The most distinctive residue of this site is a lysine on a loop of the target, which the starting nanobody surrounds with an aromatic ring, a salt bridge and backbone hydrogen bonds. The target is a VapC9 PIN-like domain-containing protein from an unclassified Candidatus Micrarchaeota, and the sequence may cover just one domain of it.

Target: MGNRKDMRKVILDTNFLLIPFKFKIDVFGEIERLVEEPHEILVPSGVIGELLHLQRNRGELGRSANFAFVLLEKMRTEGKVKEIESRGDVDGWIGKFASENEGVIVCTNDIYLKKTLQKMKLKTIVLRERGYLALV

Starting nanobody (VHH): EVQLQESGGGLVQAGGSLRLSCAASGSLFNVFFMGWYRQAPGKQREVVAVIFSNDSTAYVDSVKGRFTISRDNAKNTVYLQMNSLKPEDTAVYYCNVEGKGIDGPSEWGKGTLVTVSS

Predicted starting complex, target first:
């Protein structure tokens, strides 16, 4: 059993959680494949709030958010995802958290957040154009 | 090409049970999940229950402990056992299959009406 300081922190953003319905990818299975080190998967409370807001949209976006919410609750019940408290703008909070903590990997489908994190030399899991997830 | 046909809907009193069936015709390849959605009057279609290719399941909170999704691969059929029905469960229930990946097929049934009277 490893030391908690050695455990990677995998942070999920809102747009990443829309991938399973929209692109039909098992994102949690892909995280397990891509992150070989011991890790925990964390969802900021602000991301949950954004999903609740997105559910009110009509069409595919609303359905994607509704599915994301159901999938996330399953993963929390199974002990595979933990909620952590966040404040303010979600993207800003994620950037700050990643800069203040070692071993953070951010799962995002937001091009601006991705570019910001990569300039900070932080690892990300992103969706590639061919419909697969990659650690970069 | 896959076609989905739901059956088993109807009128039932609160506290009662129904079993919905969804028969898939045609070839099922690389299934990501199959599931049940519902749409109540004036509301958006919402997920009720899904069963993934590895047989794991997920449910919306309002039906946990009351509804069970299952499948019979030999019959290409997915079931939704609905117990302890409430008037709030009144909706058109749709079967759905989603194939893996961006090119995976997305198919929906025509729906079956469930009416739960108080």
């Amino acid at each position: 059993m490893g030391n908690r300081k050695d455990m990677r922190k995998v942070i999920l953003d809102t747009n990443f959680l829309l991938i399973p319905f929209k692109f039909k990818i098992d994102v949690f299975g892909e995280i397990e494949r891509l992150v070989e080190e011991p890790h925990e998967i964390l969802v900021p409370s602000g991301v949950i709030g954004e999903l609740l807001h997105l559910q009110r949209n009509r069409g595919e976006l609303g359905r994607s958010a509704n599915f994301a919410f159901v999938l996330l609750e399953k993963m929390r019940t199974e002990g595979k995802v933990k909620e952590i408290e966040s404040r303010g703008d979600v993207d800003g909070w994620i950037g700050k958290f990643a800069s203040e903590n070692e071993g953070v990997i951010v799962c995002t489908n937001d091009i601006y957040l991705k570019k910001t994190l990569q300039k900070m030399k932080l690892k990300t899991i992103v969706l590639r154009e061919r419909g697969y997830l990659a650690l970069v | 090409e896959v076609q989905l046909q739901e059956s088993g809907g109807g009128l039932v009193q609160a506290g009662g049970s129904l079993r919905l069936s969804c028969a898939a015709s045609g070839s099922l390849f690389n299934v990501f999940f199959m599931g049940w959605y519902r749409q109540a009057p004036g509301k958006q279609r919402e997920v009720v229950a899904v069963i993934f290719s590895n047989d794991s399941t997920a449910y919306v909170d309002s039906v946990k402990g009351r509804f069970t999704i299952s499948r019979d691969n030999a019959k290409n059929t997915v079931y939704l056992q609905m117990n302890s029905l409430k008037p709030e469960d009144t909706a058109v229930y749709y079967c759905n299959v989603e194939g893996k990946g961006i090119d995976g097929p997305s198919e929906w049934g025509k729906g079956t009406l469930v009416t739960v009277s108080s």

Numbering runs sequentially along each chain, with no antibody scheme. That lysine is the target's Lys24, met by the nanobody's CDR1 and CDR3, while CDR2 and part of the framework lie against a target helix carrying Asn66, Phe67, Val70 and Lys74. All structures and binding changes here are computed predictions, with nothing measured.

## Step 1: F32Y, F52E and S106E

With F32Y in CDR1, F52E in CDR2 and S106E in CDR3, the modelled interface deteriorates sharply. In the starting design, the binder's Phe32 rests against the target's Pro20, Lys24, Ile25 and Asp26, Phe52 lies on Phe67 and Lys74, and Ser106 only grazes Lys24. The variant has no reliable placement, so its new contacts are unknown. Putting a charge where a ring covered the target's Phe67 is a plausible cause, but the three mutations can't be separated here.

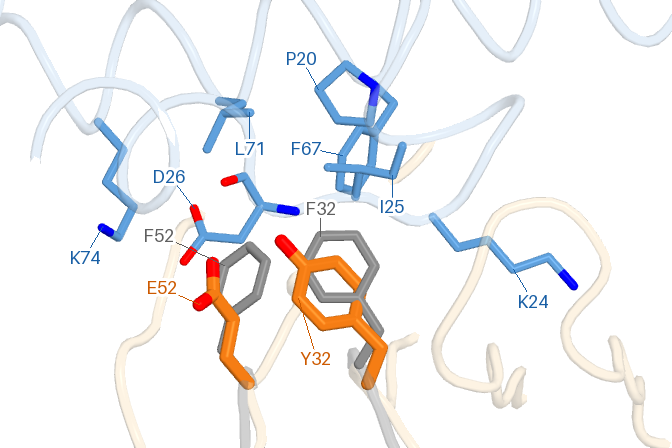
F32Y and F52E laid onto the earlier pose near the target's Pro20, Lys24, Phe67 and Lys74, with old side chains gray, new ones orange and target residues blue. Each close-up shows one of several predicted models, with close polar atoms joined by dashes; the text goes by what most predictions agree on, which may be fewer bonds.

## Step 2: S56P

S56P, in CDR2, is predicted to impair binding severely. The binder's Ser56 has only a glancing contact with the target's Lys74, and the proline variant can't be positioned with confidence. Proline removes a hydroxyl and a backbone NH and restricts the backbone, so it may disturb the loop that presents the binder's Phe52.

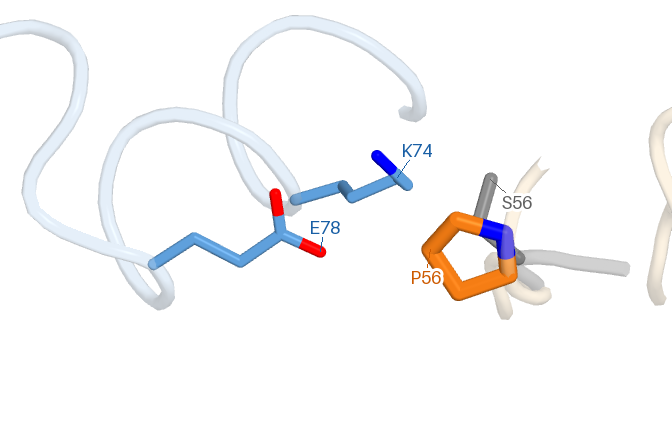
S56P overlaid on the earlier pose, with the target's Lys74 and Glu78.

## Step 3: E98A

The modelled interface improves with E98A in CDR3, and this becomes the best design so far. The binder's Glu98 packs against the target's Lys24 and forms a salt bridge with it. Alanine gives up the bridge but keeps the packing, and the framework's Tyr37 gains contact with the target's Phe21.

A salt bridge has to repay the cost of stripping water from both charges. This one may not, or the smaller side chain may simply let the surfaces settle together better.

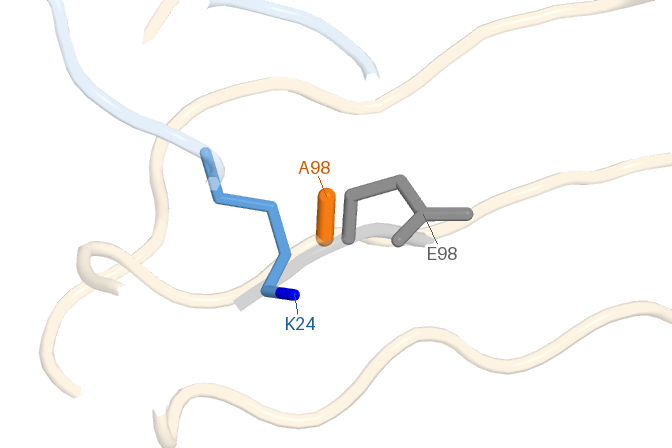
E98A beside the target's Lys24.

## Step 4: F52V

F52V, in CDR2, makes the modelled interface deteriorate drastically. The binder's Phe52 spans the target's Phe67 and Lys74, whereas the valine variant finds no dependable pose. Valine is still hydrophobic, but short and branched, which suggests that this position needs the reach and flat face of a ring. It also makes F52E a stronger suspect in step 1.

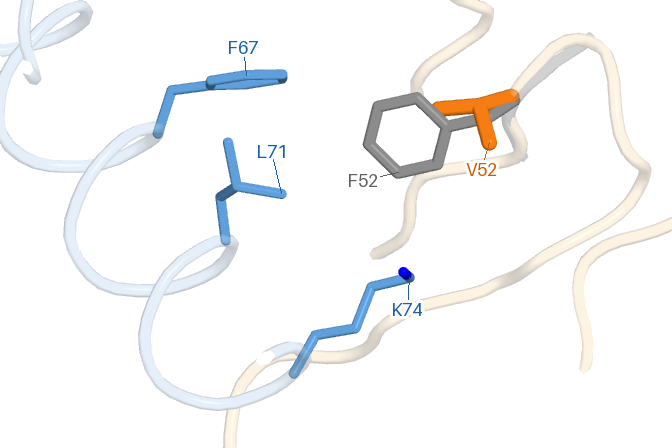
F52V superimposed on the earlier pose, facing the target's Phe67, Leu71 and Lys74.

## Step 5: S106Y

S106Y, in CDR3, leaves predicted binding essentially unchanged and is not kept. Where serine grazed the target's Lys24, tyrosine packs against both Lys24 and Phe21. However, the binder's Phe33 loses Phe21, and its Gln44 loses packing on the target's Arg58 while gaining a hydrogen bond to the backbone of Gln55. The new ring seems to redistribute contact without a net benefit.

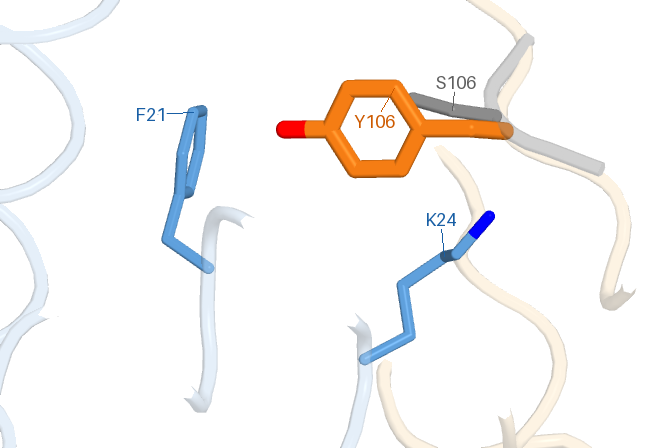
S106Y with the target's Phe21 and Lys24.

## Step 6: I102T

A large deterioration of the modelled interface follows I102T in CDR3. The binder's Ile102 makes a backbone-to-backbone hydrogen bond with the target's Phe23 and, in the best design so far, packs against Phe23 and Gly131. Threonine keeps the bond but loses that packing. Elsewhere, the binder's Phe52 picks up the target's Leu71, and Gln44 loses its hydrogen bond to the backbone of the target's Asn57.

Both side chains are beta-branched, but threonine is smaller and polar, so the missing hydrophobic contact is the likeliest explanation.

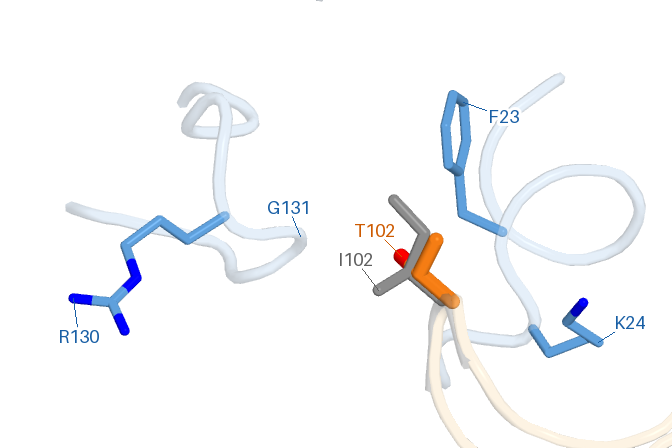
I102T among the target's Phe23, Lys24, Arg130 and Gly131.

## Step 7: P105Y

With P105Y in CDR3, the modelled interface holds about level, and the mutation is dropped. Proline and tyrosine alike hardly reach the target's Lys24, so the ring has little to offer. The binder's Gln44 gains packing on the target's Arg56 and again loses its bond to Asn57, which suggests that losing this bond was not the main trouble in step 6.

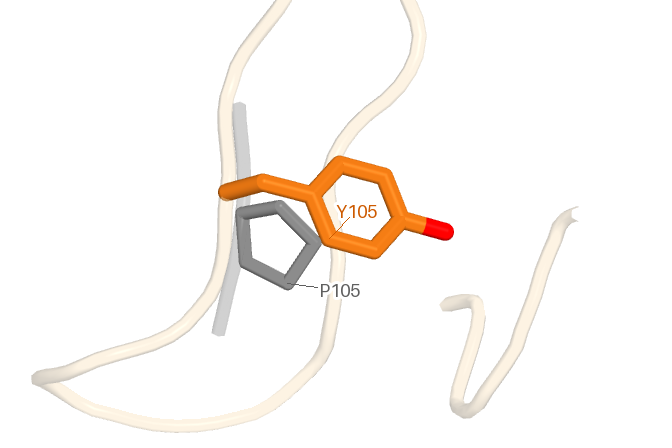
P105Y, with no target residue near enough to be drawn.

## Step 8: G101E

G101E, in CDR3, is predicted to impair binding heavily. The binder's Gly101 hydrogen-bonds backbone to backbone with the target's Lys24, and the glutamate variant has no trustworthy pose. An acid near a lysine may look attractive, but glycine allows close approach and backbone angles that other residues disfavor. Either property could be needed for this bond.

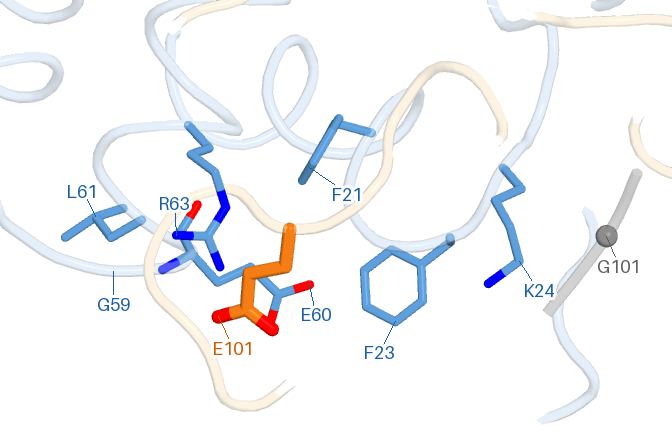
G101E placed on the earlier pose, with target residues including Phe21, Phe23, Lys24 and Glu60.

## Step 9: T57Y, G101Q and G104Q

Combining T57Y in CDR2 with G101Q and G104Q in CDR3 gives a far poorer modelled interface. Beforehand, the binder's Thr57 just brushes the target's Lys74, while both glycines hydrogen-bond to Lys24 through their backbones. Afterwards, no convincing complex is predicted. Losing Gly101 could be enough, given step 8, though the other two mutations may contribute.

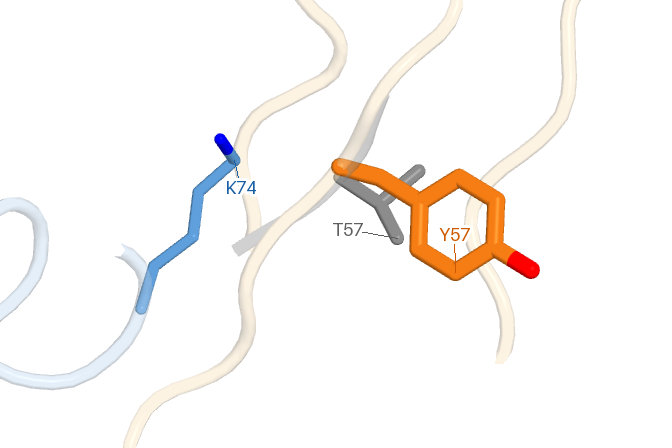
T57Y set onto the earlier pose near the target's Lys74.

## Step 10: K100Q

K100Q, in CDR3, is predicted to improve binding and joins E98A in the best design so far. The binder's Lys100 only skims the target's Lys24, and glutamine lightly touches Lys24, Ile25 and Asp26. Further away, the binder's Gln44 gains a hydrogen bond to the backbone of the target's Gln55, and Phe52 gains packing on Leu71.

Removing a positive charge near Lys24 may relieve repulsion, although the local contacts are too faint to establish that.

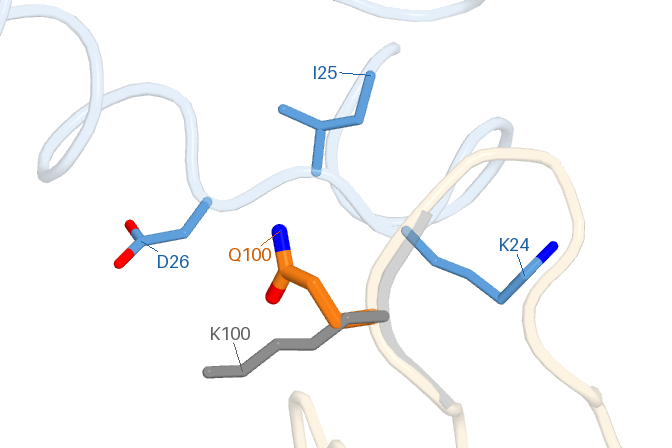
K100Q next to the target's Lys24, Ile25 and Asp26.

## Step 11: G101Y

The modelled interface deteriorates steeply with G101Y in CDR3. Glycine supplied the backbone bond to the target's Lys24, and with tyrosine the binder's placement becomes uncertain. An acid and an aromatic ring have now each fared badly as single mutations here, which points to a need for glycine itself.

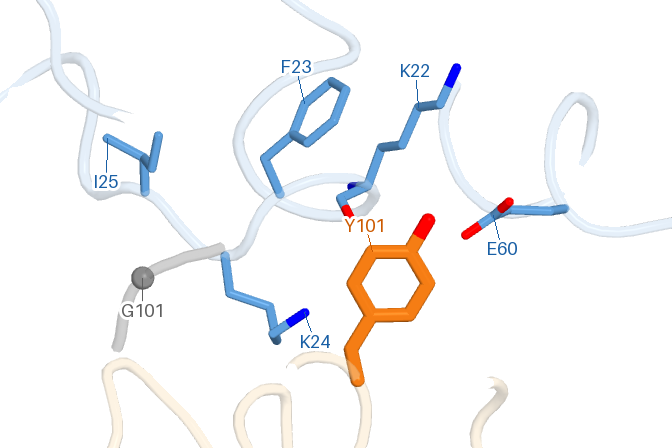
G101Y mapped onto the earlier pose, with the target's Lys22, Phe23, Lys24, Ile25 and Glu60.

## Step 12: T57W

T57W, in CDR2, is predicted to impair binding greatly. Tryptophan makes no more than the marginal contact that threonine had with the target's Lys74, and the binder's Val50 loses its packing on Phe67. The bulky ring may shift CDR2 against the helix, though that loss alone hardly explains so large a drop. T57Y in step 9 may not have been harmless either.

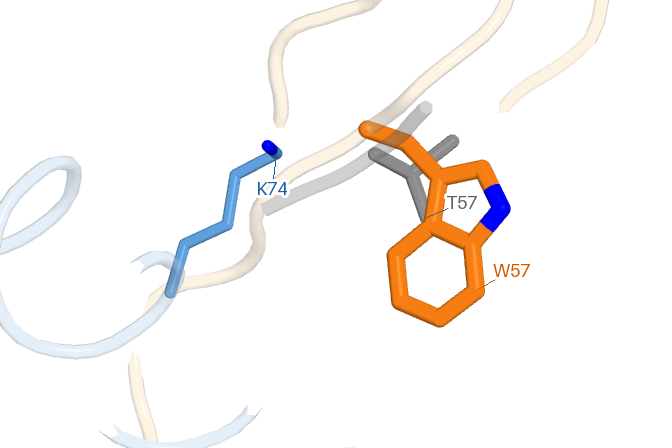
T57W and the target's Lys74.

## Step 13: F52Y, G99Y and G104W

F52Y in CDR2, together with G99Y and G104W in CDR3, brings a severe deterioration of the modelled interface. In the best design so far, the binder's Phe52 covers the target's Phe67, Leu71 and Lys74, Gly99 is at the fringe of Lys24, and Gly104 bonds to Lys24 through its backbone. The variant yields no credible pose. Tryptophan could crowd that bond, or a hydroxyl at position 52 could suit the nonpolar patch poorly, but neither is tested alone.

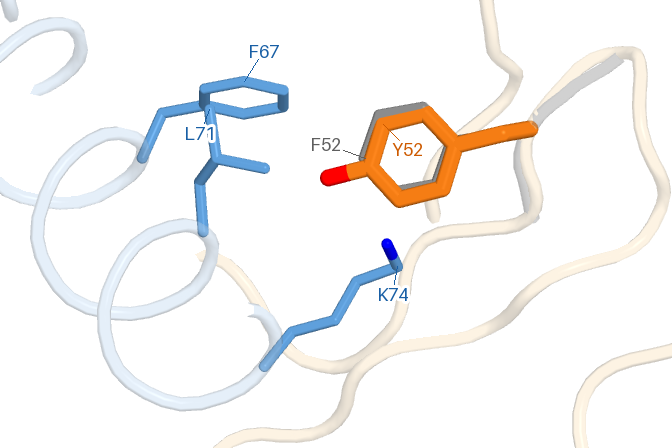
F52Y overlaid on the earlier pose against the target's Phe67, Leu71 and Lys74.

## Step 14: F32Y, I102F and G104R

F32Y in CDR1, with I102F and G104R in CDR3, is predicted to impair binding by a wide margin. All three positions grip the same target loop: Phe32 at Pro20 and Lys24 to Asp26, Ile102 at Phe23, and Gly104 at Lys24. Their replacements can't be reliably placed. Arginine brings bulk and positive charge toward Lys24, and phenylalanine may not fit where isoleucine does, but the cause stays unresolved.

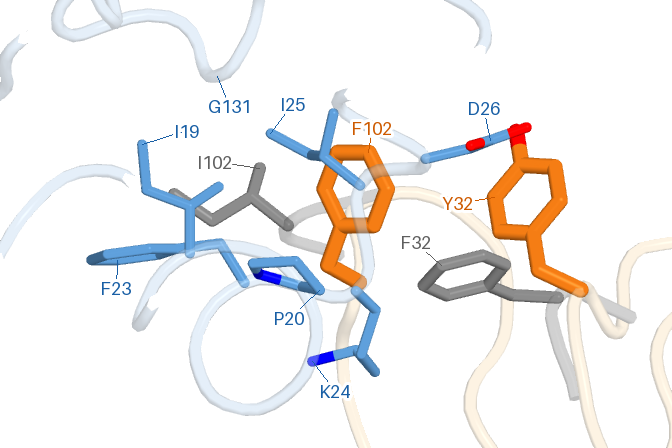
I102F and F32Y laid onto the earlier pose, with target residues including Pro20, Phe23, Lys24, Asp26 and Gly131.

## Step 15: F32Y, N54D and G99Y

With F32Y in CDR1, N54D in CDR2 and G99Y in CDR3, the modelled interface improves, and all three enter the best design so far. The binder's Tyr32 keeps phenylalanine's packing on the target's Pro20, Lys24, Ile25 and Asp26. Position 54 has no steady target contact before or after, and Tyr99, like the glycine, only grazes Lys24. The binder's Gln44 loses its bond to the target's Gln55.

These contacts don't explain the gain, and no single mutation can take the credit. Still, F32Y and G99Y are tolerated here, which shifts suspicion in steps 1, 13 and 14 toward their companions.

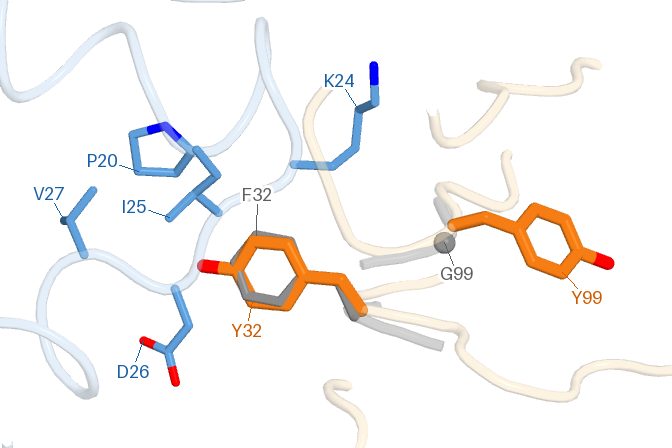
F32Y and G99Y near the target's Pro20, Lys24, Ile25, Asp26 and Val27.

## Step 16: F33Y

Predicted binding stays about the same with F33Y in CDR1, so it is not carried forward. The binder's Phe33 packs against the target's Phe21 and Phe67, while tyrosine retains only Phe67. As in step 5, this position lets go of Phe21 without an evident net cost, perhaps because the binder's Tyr37 also covers it.

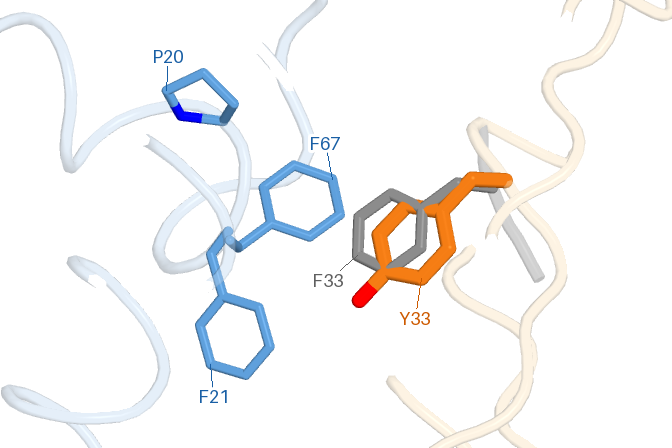
F33Y with the target's Pro20, Phe21 and Phe67.

## What this target wants

The best design overall is the one from step 15, carrying F32Y, N54D, E98A, G99Y and K100Q. Its modelled interface is confidently placed and far better than the starting one.

Final nanobody: EVQLQESGGGLVQAGGSLRLSCAASGSLFNVYFMGWYRQAPGKQREVVAVIFSDDSTAYVDSVKGRFTISRDNAKNTVYLQMNSLKPEDTAVYYCNVAYQGIDGPSEWGKGTLVTVSS

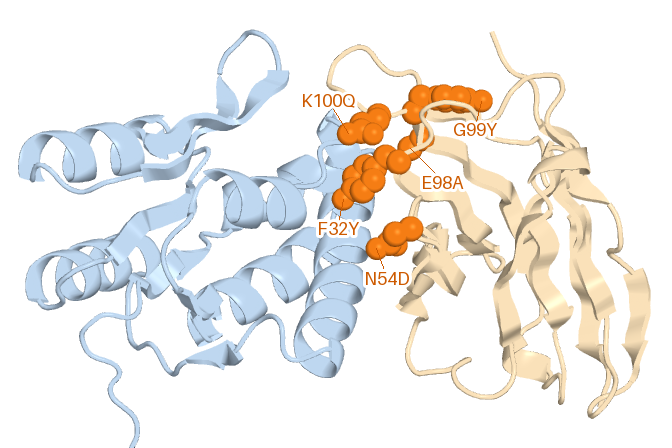
The whole final complex, with the target pale blue, the binder pale orange and the side chains that differ from the start as orange spheres.

At the target's Phe23 and Lys24, the predictions favor a close backbone fit from CDR3. Keep Gly101 and the hydrophobic Ile102. Gly104 is also worth keeping, although it was only ever replaced in combinations. Around Lys24, the predictions favor uncharged residues, alanine at 98 and glutamine at 100, along with a ring at 32, where both phenylalanine and tyrosine pack.

On the helix carrying the target's Phe67, Val70, Leu71 and Lys74, they favor nonpolar cover, especially phenylalanine at binder position 52, supported by Phe33, Val47, Val50 and Ala58. The binder's Ser56 hydrogen-bonds to Lys74 in the final model. The framework adds Tyr37 on the target's Phe21, Gln44 at Arg56 and Arg58, and Trp108 on Arg63, though none of these was mutated.

The predictions argue against a side chain at 101, a smaller residue at 52, a small polar one at 102, proline at 56 and a bulky ring at 57. Tyrosine at 33, 105 or 106 brings no expected gain.